# Side-chain swaps in a nanobody against a DUF488 protein

The target is a DUF488 domain-containing protein from Nitrospirota.

Target sequence: MRLITRSFDNIPPEDQGYTVYAISTTKPQRYRDVTILWLFVPTYDAQIEYNKTKDSNKLNERMITILKHRASAIEDWVKSNSNAKICLVCWENLASCHRKLVADAIREAGEKAGVSVIVDIG

Starting nanobody, numbered sequentially along the chain: QVQLVESGGGLVRTGGSLRLSCAASGSNSSFSLFKWYRQAPGLQREWIATIEDDDSIYYASSVEGRFTGSRENEETVYLYLNNLEPEDTAVYYCEVLDAVSNRFYWGQGTQVTVSS

Computed backbone of the complex, before any changes:
Amino acid sequence: MRLITRSFDNIPPEDQGYTVYAISTTKPQRYRDVTILWLFVPTYDAQIEYNKTKDSNKLNERMITILKHRASAIEDWVKSNSNAKICLVCWENLASCHRKLVADAIREAGEKAGVSVIVDIG
Amino acid sequence: QVQLVESGGGLVRTGGSLRLSCAASGSNSSFSLFKWYRQAPGLQREWIATIEDDDSIYYASSVEGRFTGSRENEETVYLYLNNLEPEDTAVYYCEVLDAVSNRFYWGQGTQVTVSS
């Protein structure tokens, strides 16, 4: 599995062969057709709390817990995508570790599943 | 193929209680993000509860305090309907995400009828 993470402004060209998924429920209008990968989206209440407080540290704490609860599902997803080239995208202005946290969870799941995961965080 | 089956509906008097069940099944599937909806005759489908993987549960204001969700395991969730009123009469639907396919699936629904 080859995994990259990017902002919406840095999606690789189509000819590089990446399947692109958004890991945010909101997307720029230009990218409204990008498929959401729901497994890595924050829970509903985590999104509501962030929208009210704008507390990125709290959202990241929530995401760590969410990804731990989803660990079995992430491992199954990694097994099903073991030969895939995947680009995960979210908003540039999240200096959040959200896409980094997701990439780390995928790497850990790959180690547990015996799947090679090559990761490039950007 | 993923299948999702709701059960536990029935006829109950005002003030009564019911337990709805939602069971997901499928090979090569990993079920996440269970949601409950209802649809009364002639109305749009209404979201009523979400059951997340982290055991967090969220309710629409119309049912908060009366309905309680729970998760038994990765494949089965419940919705406990308490203090039922005639306006709670609807077909109740469950929705689930299969995380492996990244697709949402719906059941056929279960009828709840609340008599005065």

All structures and binding effects described here are computer predictions, not measurements.

## 1. What does Asp54Met do in CDR2?

The binder's Asp54 forms a salt bridge with target Arg62 and rests against His69. This candidate outperforms the starting design in silico and becomes the template, the base for further swaps. Met54 makes no lasting contact, while neighboring Asp53 picks up target His69 but loses its salt bridge to Arg70. These contacts do not explain the gain.

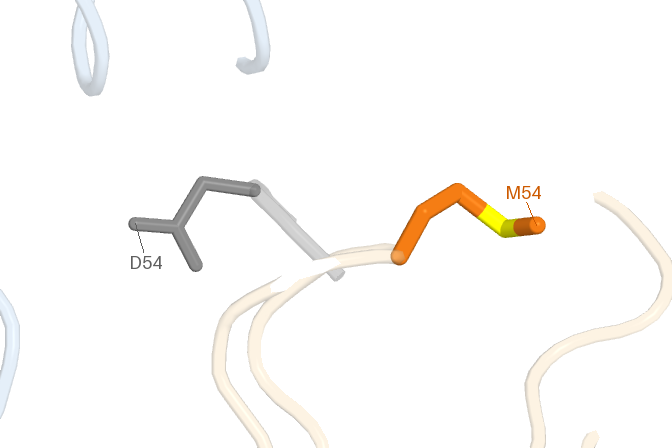
Asp54Met, with the old binder overlaid on the new pose, old side chain gray and new orange; target residues, blue in close-ups, are too distant to appear. These views use one predicted model apiece and draw its polar contacts as dashes; the text goes by what most predictions agree on, which may be fewer bonds.

## 2. How does Leu97Phe fare in CDR3?

The binder's Leu97 lies against target Trp38. With phenylalanine there, the candidate underperforms badly in silico. No reliable binding pose emerges, suggesting that the fit beside Trp38 depends on leucine's size and shape.

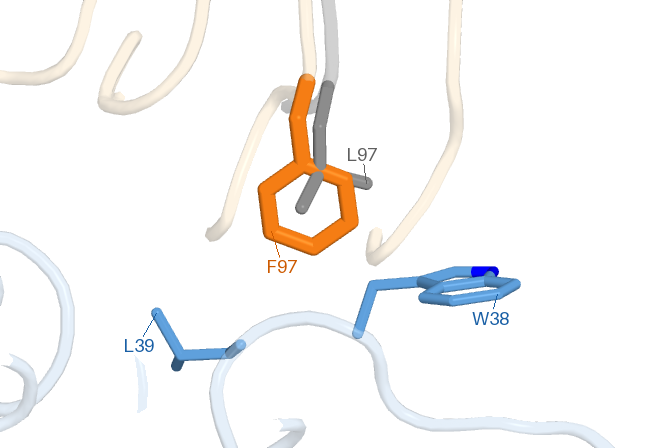
Leu97Phe beside target Trp38 and Leu39.

## 3. What follows from Asn102His?

Asn102, in CDR3, hydrogen-bonds to the target backbone at Ile36 and Trp38 and touches Leu37. The swap underperforms the template by a wide margin in silico, and its placement is uncertain. Histidine's ring probably cannot reproduce the bonding geometry of the small amide.

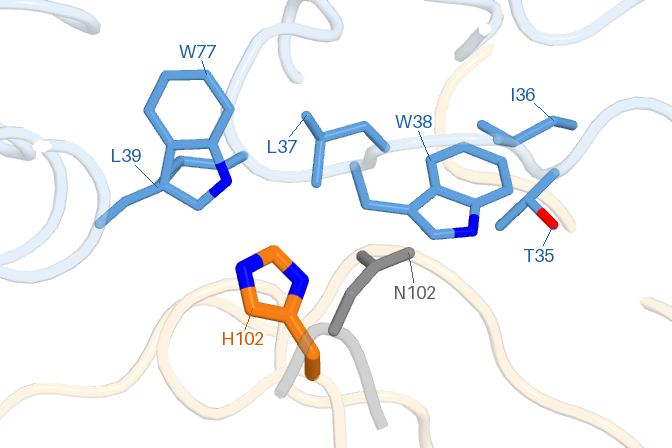
Asn102His along the target stretch from Thr35 to Leu39, with Trp77.

## 4. What if Glu52Thr is paired with Ala99Val?

Glu52 in CDR2 touches target Thr43 and hydrogen-bonds to the backbone of Tyr44, while Ala99 in CDR3 meets target Leu39. In silico, the pair underperforms.

The pose shifts: Thr52 touches target Tyr44 and Asp45 without the hydrogen bond, and Val99 reaches both Trp38 and Leu39. The binder's Asp53 regains its bridge to Arg70, but its Ser30 leaves Ala73 and Asp76. The missing backbone bond may matter, though the two swaps cannot be separated.

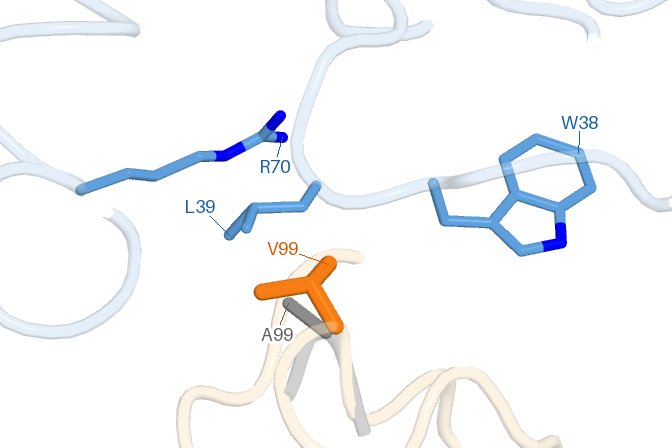
Ala99Val near target Trp38, Leu39 and Arg70, with the old binder overlaid on the new pose.

## 5. How does Tyr58Ser compare?

Tyr58, in CDR2, leans on target Tyr44 and Asp45 and hydrogen-bonds to the latter. The candidate roughly matches the template in silico and is not kept. Ser58 still touches Asp45, and binder Ser56 gains target His69, while contacts with Trp38, Ala73 and Asp76 slip elsewhere. The aromatic ring appears dispensable.

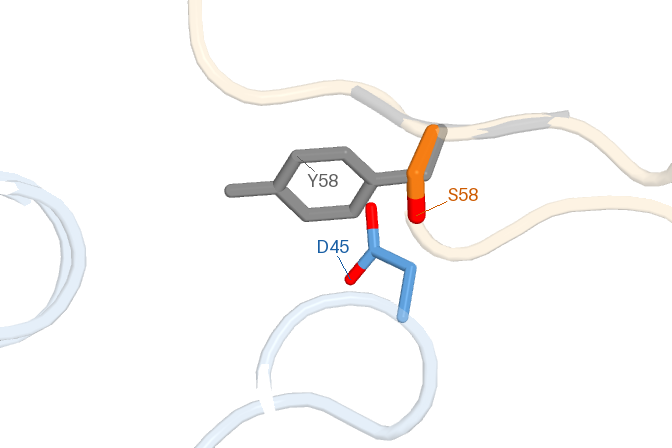
Tyr58Ser beside target Asp45, with the old binder overlaid on the new pose.

## 6. What comes of Ser56Ala with Asp98Phe?

Ser56 in CDR2 only grazes target Thr43, and Asp98 in CDR3 has no regular partner on the target. Together the swaps outperform the template in silico, and both carry forward.

Ala56 settles against Thr43, while Phe98 makes no stable contact. Binder Phe31 gains target Trp38 and Leu39, and binder Ser30 trades its previous contacts with Ala73 and Asp76 for a hydrogen bond to the Ala73 backbone. Better nonpolar packing may explain the gain, but neither swap can be credited alone.

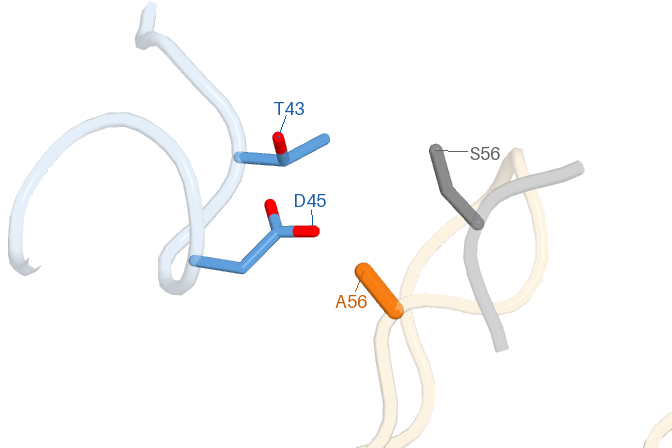
Ser56Ala near target Thr43 and Asp45.

## 7. What is the effect of Glu52Ser?

The binder's Glu52 still touches target Thr43 and bonds to the Tyr44 backbone. Serine underperforms it in silico. Both contacts disappear, probably because the shorter side chain cannot span the gap.

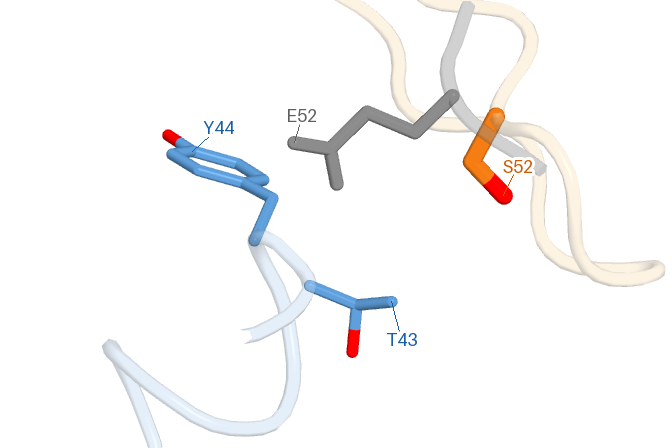
Glu52Ser opposite target Thr43 and Tyr44.

## 8. How does Tyr58Thr turn out?

In this template, binder Tyr58 rests against target Tyr44. The candidate performs about equally in silico, so the template stands. Thr58 keeps that contact, again suggesting that a small side chain suffices here.

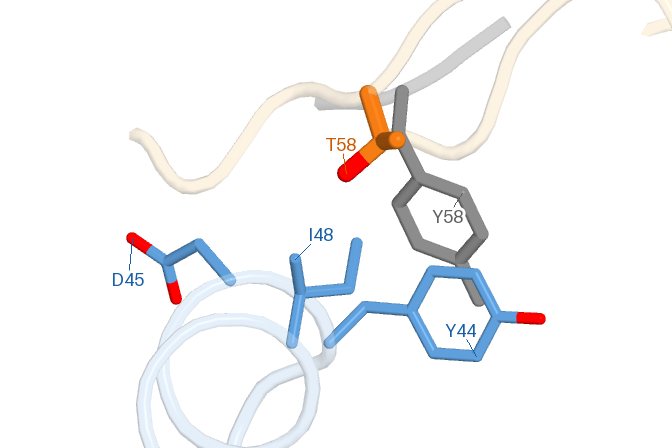
Tyr58Thr near target Tyr44, Asp45 and Ile48.

## 9. What happens with Leu97Ser?

This swap puts a small polar residue in place of the binder leucine that meets target Trp38. It underperforms severely in silico, leaving no dependable pose. Serine probably offers too little nonpolar surface to the tryptophan, whereas phenylalanine may have been too bulky.

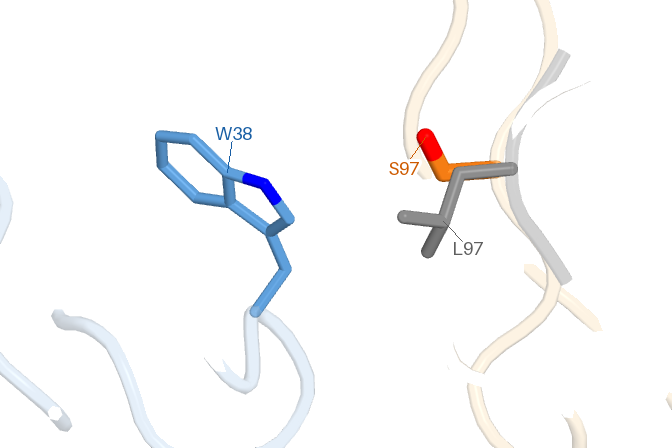
Leu97Ser beside target Trp38.

## 10. Where does Asn102Ser lead?

The binder's Asn102 holds the target backbone at Ile36 and Trp38 and lies against Leu37. In silico, the candidate underperforms by a large margin. Ser102 merely brushes target Thr35, and binder Phe104 loses Trp38. New contacts from binder Ser30 to Ala73 and Val100 to Trp77 do not compensate. A short hydroxyl side chain apparently cannot replace the amide's backbone bonds.

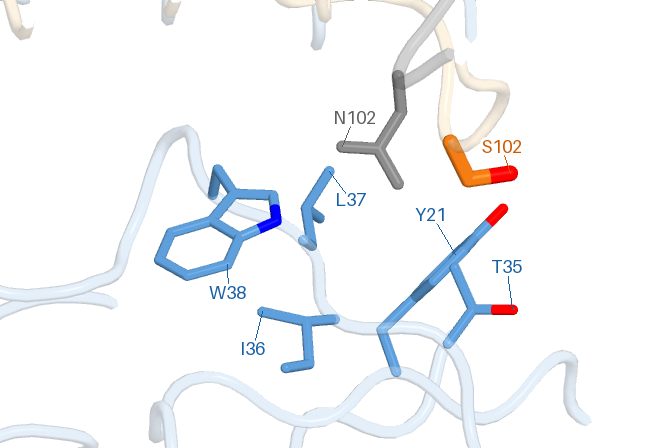
Asn102Ser near target Tyr21 and the stretch from Thr35 to Trp38.

## 11. How do Ser30Asn and Phe31Gln fare in CDR1?

The binder's Ser30 bonds to the backbone of target Ala73, and its Phe31 touches Trp38, Leu39 and Arg70. The candidate greatly underperforms in silico and cannot be placed with confidence. A polar glutamine may suit this largely nonpolar patch poorly, or asparagine may disturb position 30; either could be responsible.

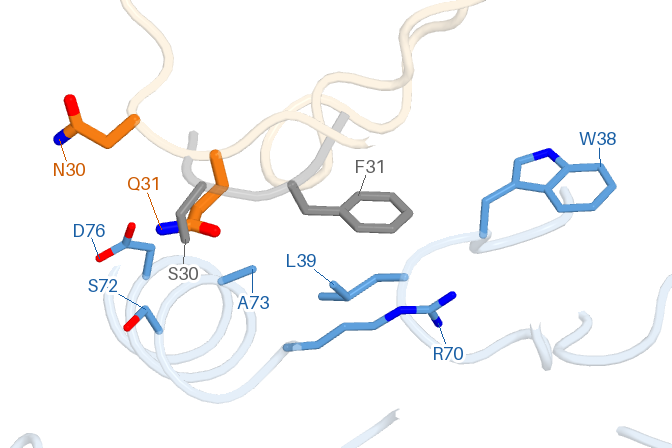
Ser30Asn and Phe31Gln near target Trp38, Leu39, Arg70, Ala73 and Asp76.

## 12. What about Asn102Asp with Phe104Tyr?

Both sites are in CDR3, where Asn102 bonds to the target backbone at Ile36 and Trp38, and Phe104 lies against Trp38. This pair heavily underperforms in silico, with no trustworthy pose. Aspartate resembles asparagine in shape but lacks its hydrogen-bond donor, a plausible cause given the other swaps at 102. The tyrosine's share is unknown.

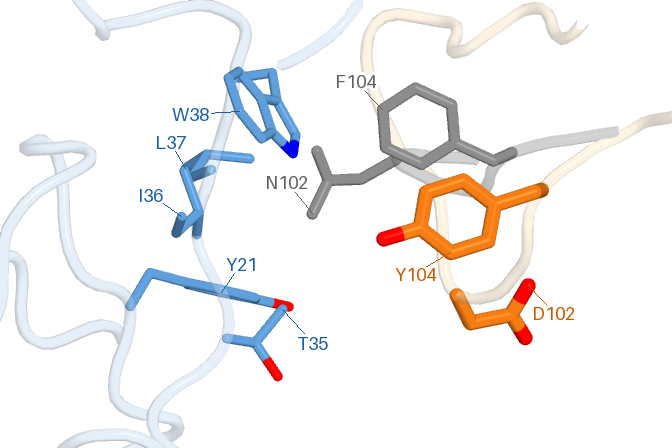
Asn102Asp and Phe104Tyr near target Tyr21 and Thr35 through Trp38, with the variant overlaid on the earlier pose.

## 13. What results from Leu33Phe plus Glu52Ser?

Leu33 in CDR1 touches target Trp38, while binder Glu52 engages Thr43 and the Tyr44 backbone. The combination underperforms sharply in silico. Phe33 still meets Trp38, Ser52 loses both partners, and the backbone of binder Asp53 gains a bond to His69. Glu52Ser alone costs less on this template, so Phe33 probably adds to the penalty, perhaps through crowding.

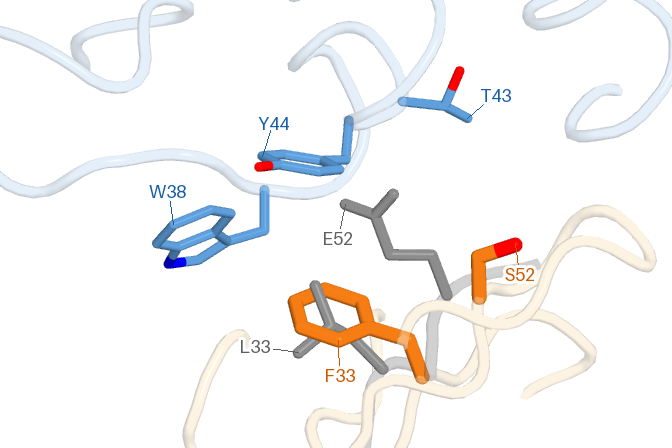
Leu33Phe and Glu52Ser with target Trp38, Thr43 and Tyr44.

## 14. What does Phe31Met change?

The ring of binder Phe31 contacts target Trp38, Leu39 and Arg70. Methionine outperforms it in silico, making this candidate the template.

Met31 keeps Arg70 and exchanges the other two for Ala73. Binder Ser30 gives up its bond to the Ala73 backbone, instead touching that residue and hydrogen-bonding to Asp76, and binder Val100 also reaches Ala73. The flexible nonpolar chain may let both loops sit better against this target helix.

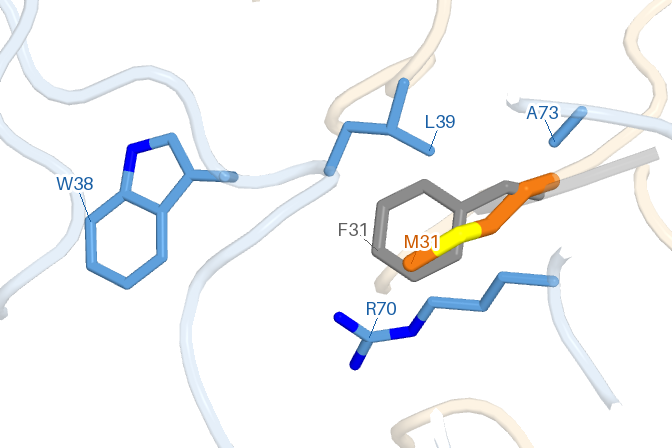
Phe31Met among target Trp38, Leu39, Arg70 and Ala73.

## 15. How does Glu52Ser behave alongside Met31?

In the new template, binder Glu52 retains its hold on target Thr43 and the Tyr44 backbone. The swap again underperforms in silico. Ser52 keeps neither contact, and a new bond from the binder's Asp53 backbone to His69 does not make up for them. Glutamate's reach still seems to matter.

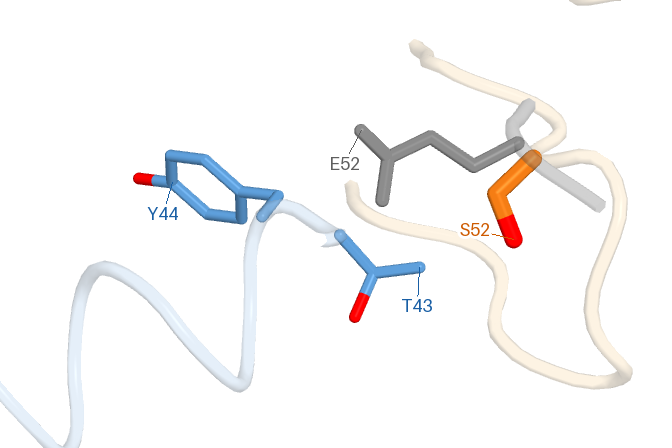
Glu52Ser facing target Thr43 and Tyr44.

## 16. What if Tyr58Thr accompanies Glu52Ser?

Binder Tyr58 now touches target Tyr44 and Asp45, bonding to both the side chain and backbone of Asp45, while binder Glu52 holds Thr43 and Tyr44. In silico, this candidate underperforms the template. Thr58 keeps only Tyr44, and Ser52 just skims Thr43, which binder Ala56 now contacts. Given the earlier single swaps, losing glutamate is the likelier cause.

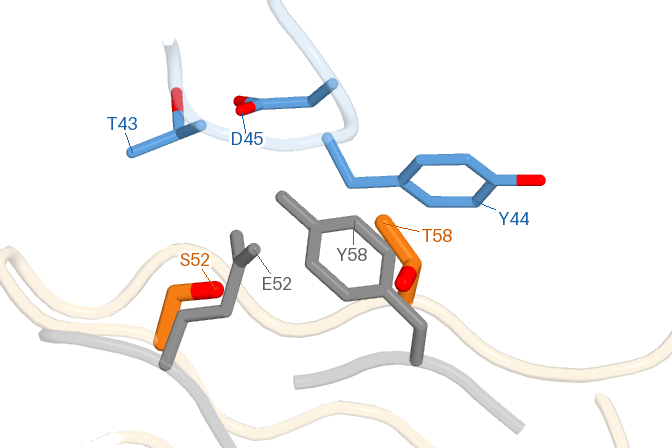
Glu52Ser and Tyr58Thr near target Thr43, Tyr44 and Asp45.

## 17. What does Ser32Ala do?

Ser32, in CDR1, has no persistent contact with the target. The alanine candidate underperforms in silico. Ala32 makes no lasting contact either, but binder Ser30 loses target Ala73. The hydroxyl may help shape the loop, although the contacts leave the cause unclear.

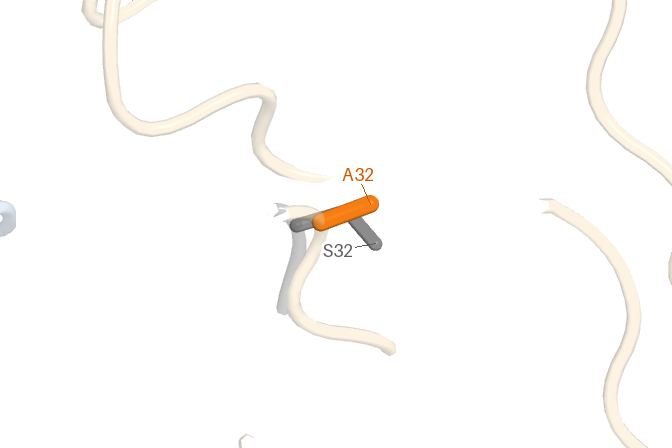
Ser32Ala, with no target residue near enough to be drawn.

## What does this target want from a binder?

The best design is candidate 14, carrying Phe31Met, Asp54Met, Ser56Ala and Asp98Phe. It far outperforms the starting nanobody in silico, with a confidently predicted interface.

Final sequence: QVQLVESGGGLVRTGGSLRLSCAASGSNSSMSLFKWYRQAPGLQREWIATIEDMDAIYYASSVEGRFTGSRENEETVYLYLNNLEPEDTAVYYCEVLFAVSNRFYWGQGTQVTVSS

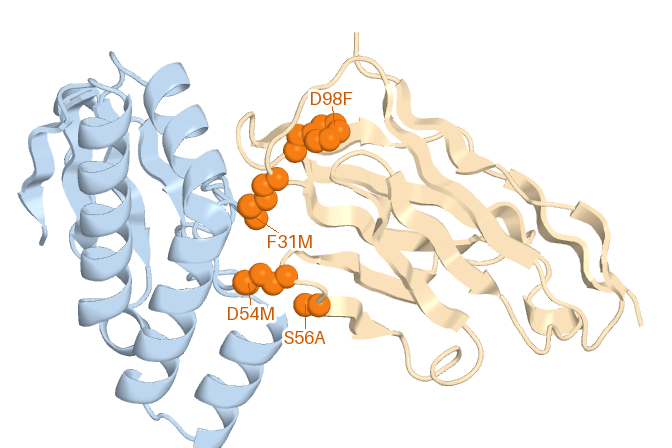
The final complex, with the target pale blue, the binder pale orange and the changed side chains as orange spheres.

The predictions favor a precise CDR3 fit to the target loop from Ile36 to Leu39. That means an amide, Asn102, to bond to the backbone and a medium-sized aliphatic residue, Leu97, against target Trp38. Every candidate altering either does far worse. Binder Phe104 and Ala99 add nonpolar contacts to Trp38 and Leu39, though neither is tested alone.

Along the target's helical face, the predictions favor flexible nonpolar side chains: binder Met31 against Arg70 and Ala73, and Met54, which in the final model touches Ile66 and His69. The binder's Asp53 bridges to Arg70, its Ser30 bonds to Asp76, and its Val100 touches Ala73, Asp76 and Trp77. In CDR2, Glu52 supplies the long polar side chain that reaches the target's Tyr44 backbone, whereas position 58 tolerates serine or threonine. Ala56 and Phe98 are supported only as a pair.

The predictions argue against shortening binder residue 52, replacing Ser32 with alanine, combining Asn30 with Gln31, or placing phenylalanine beside target Trp38 at position 97 and probably at 33.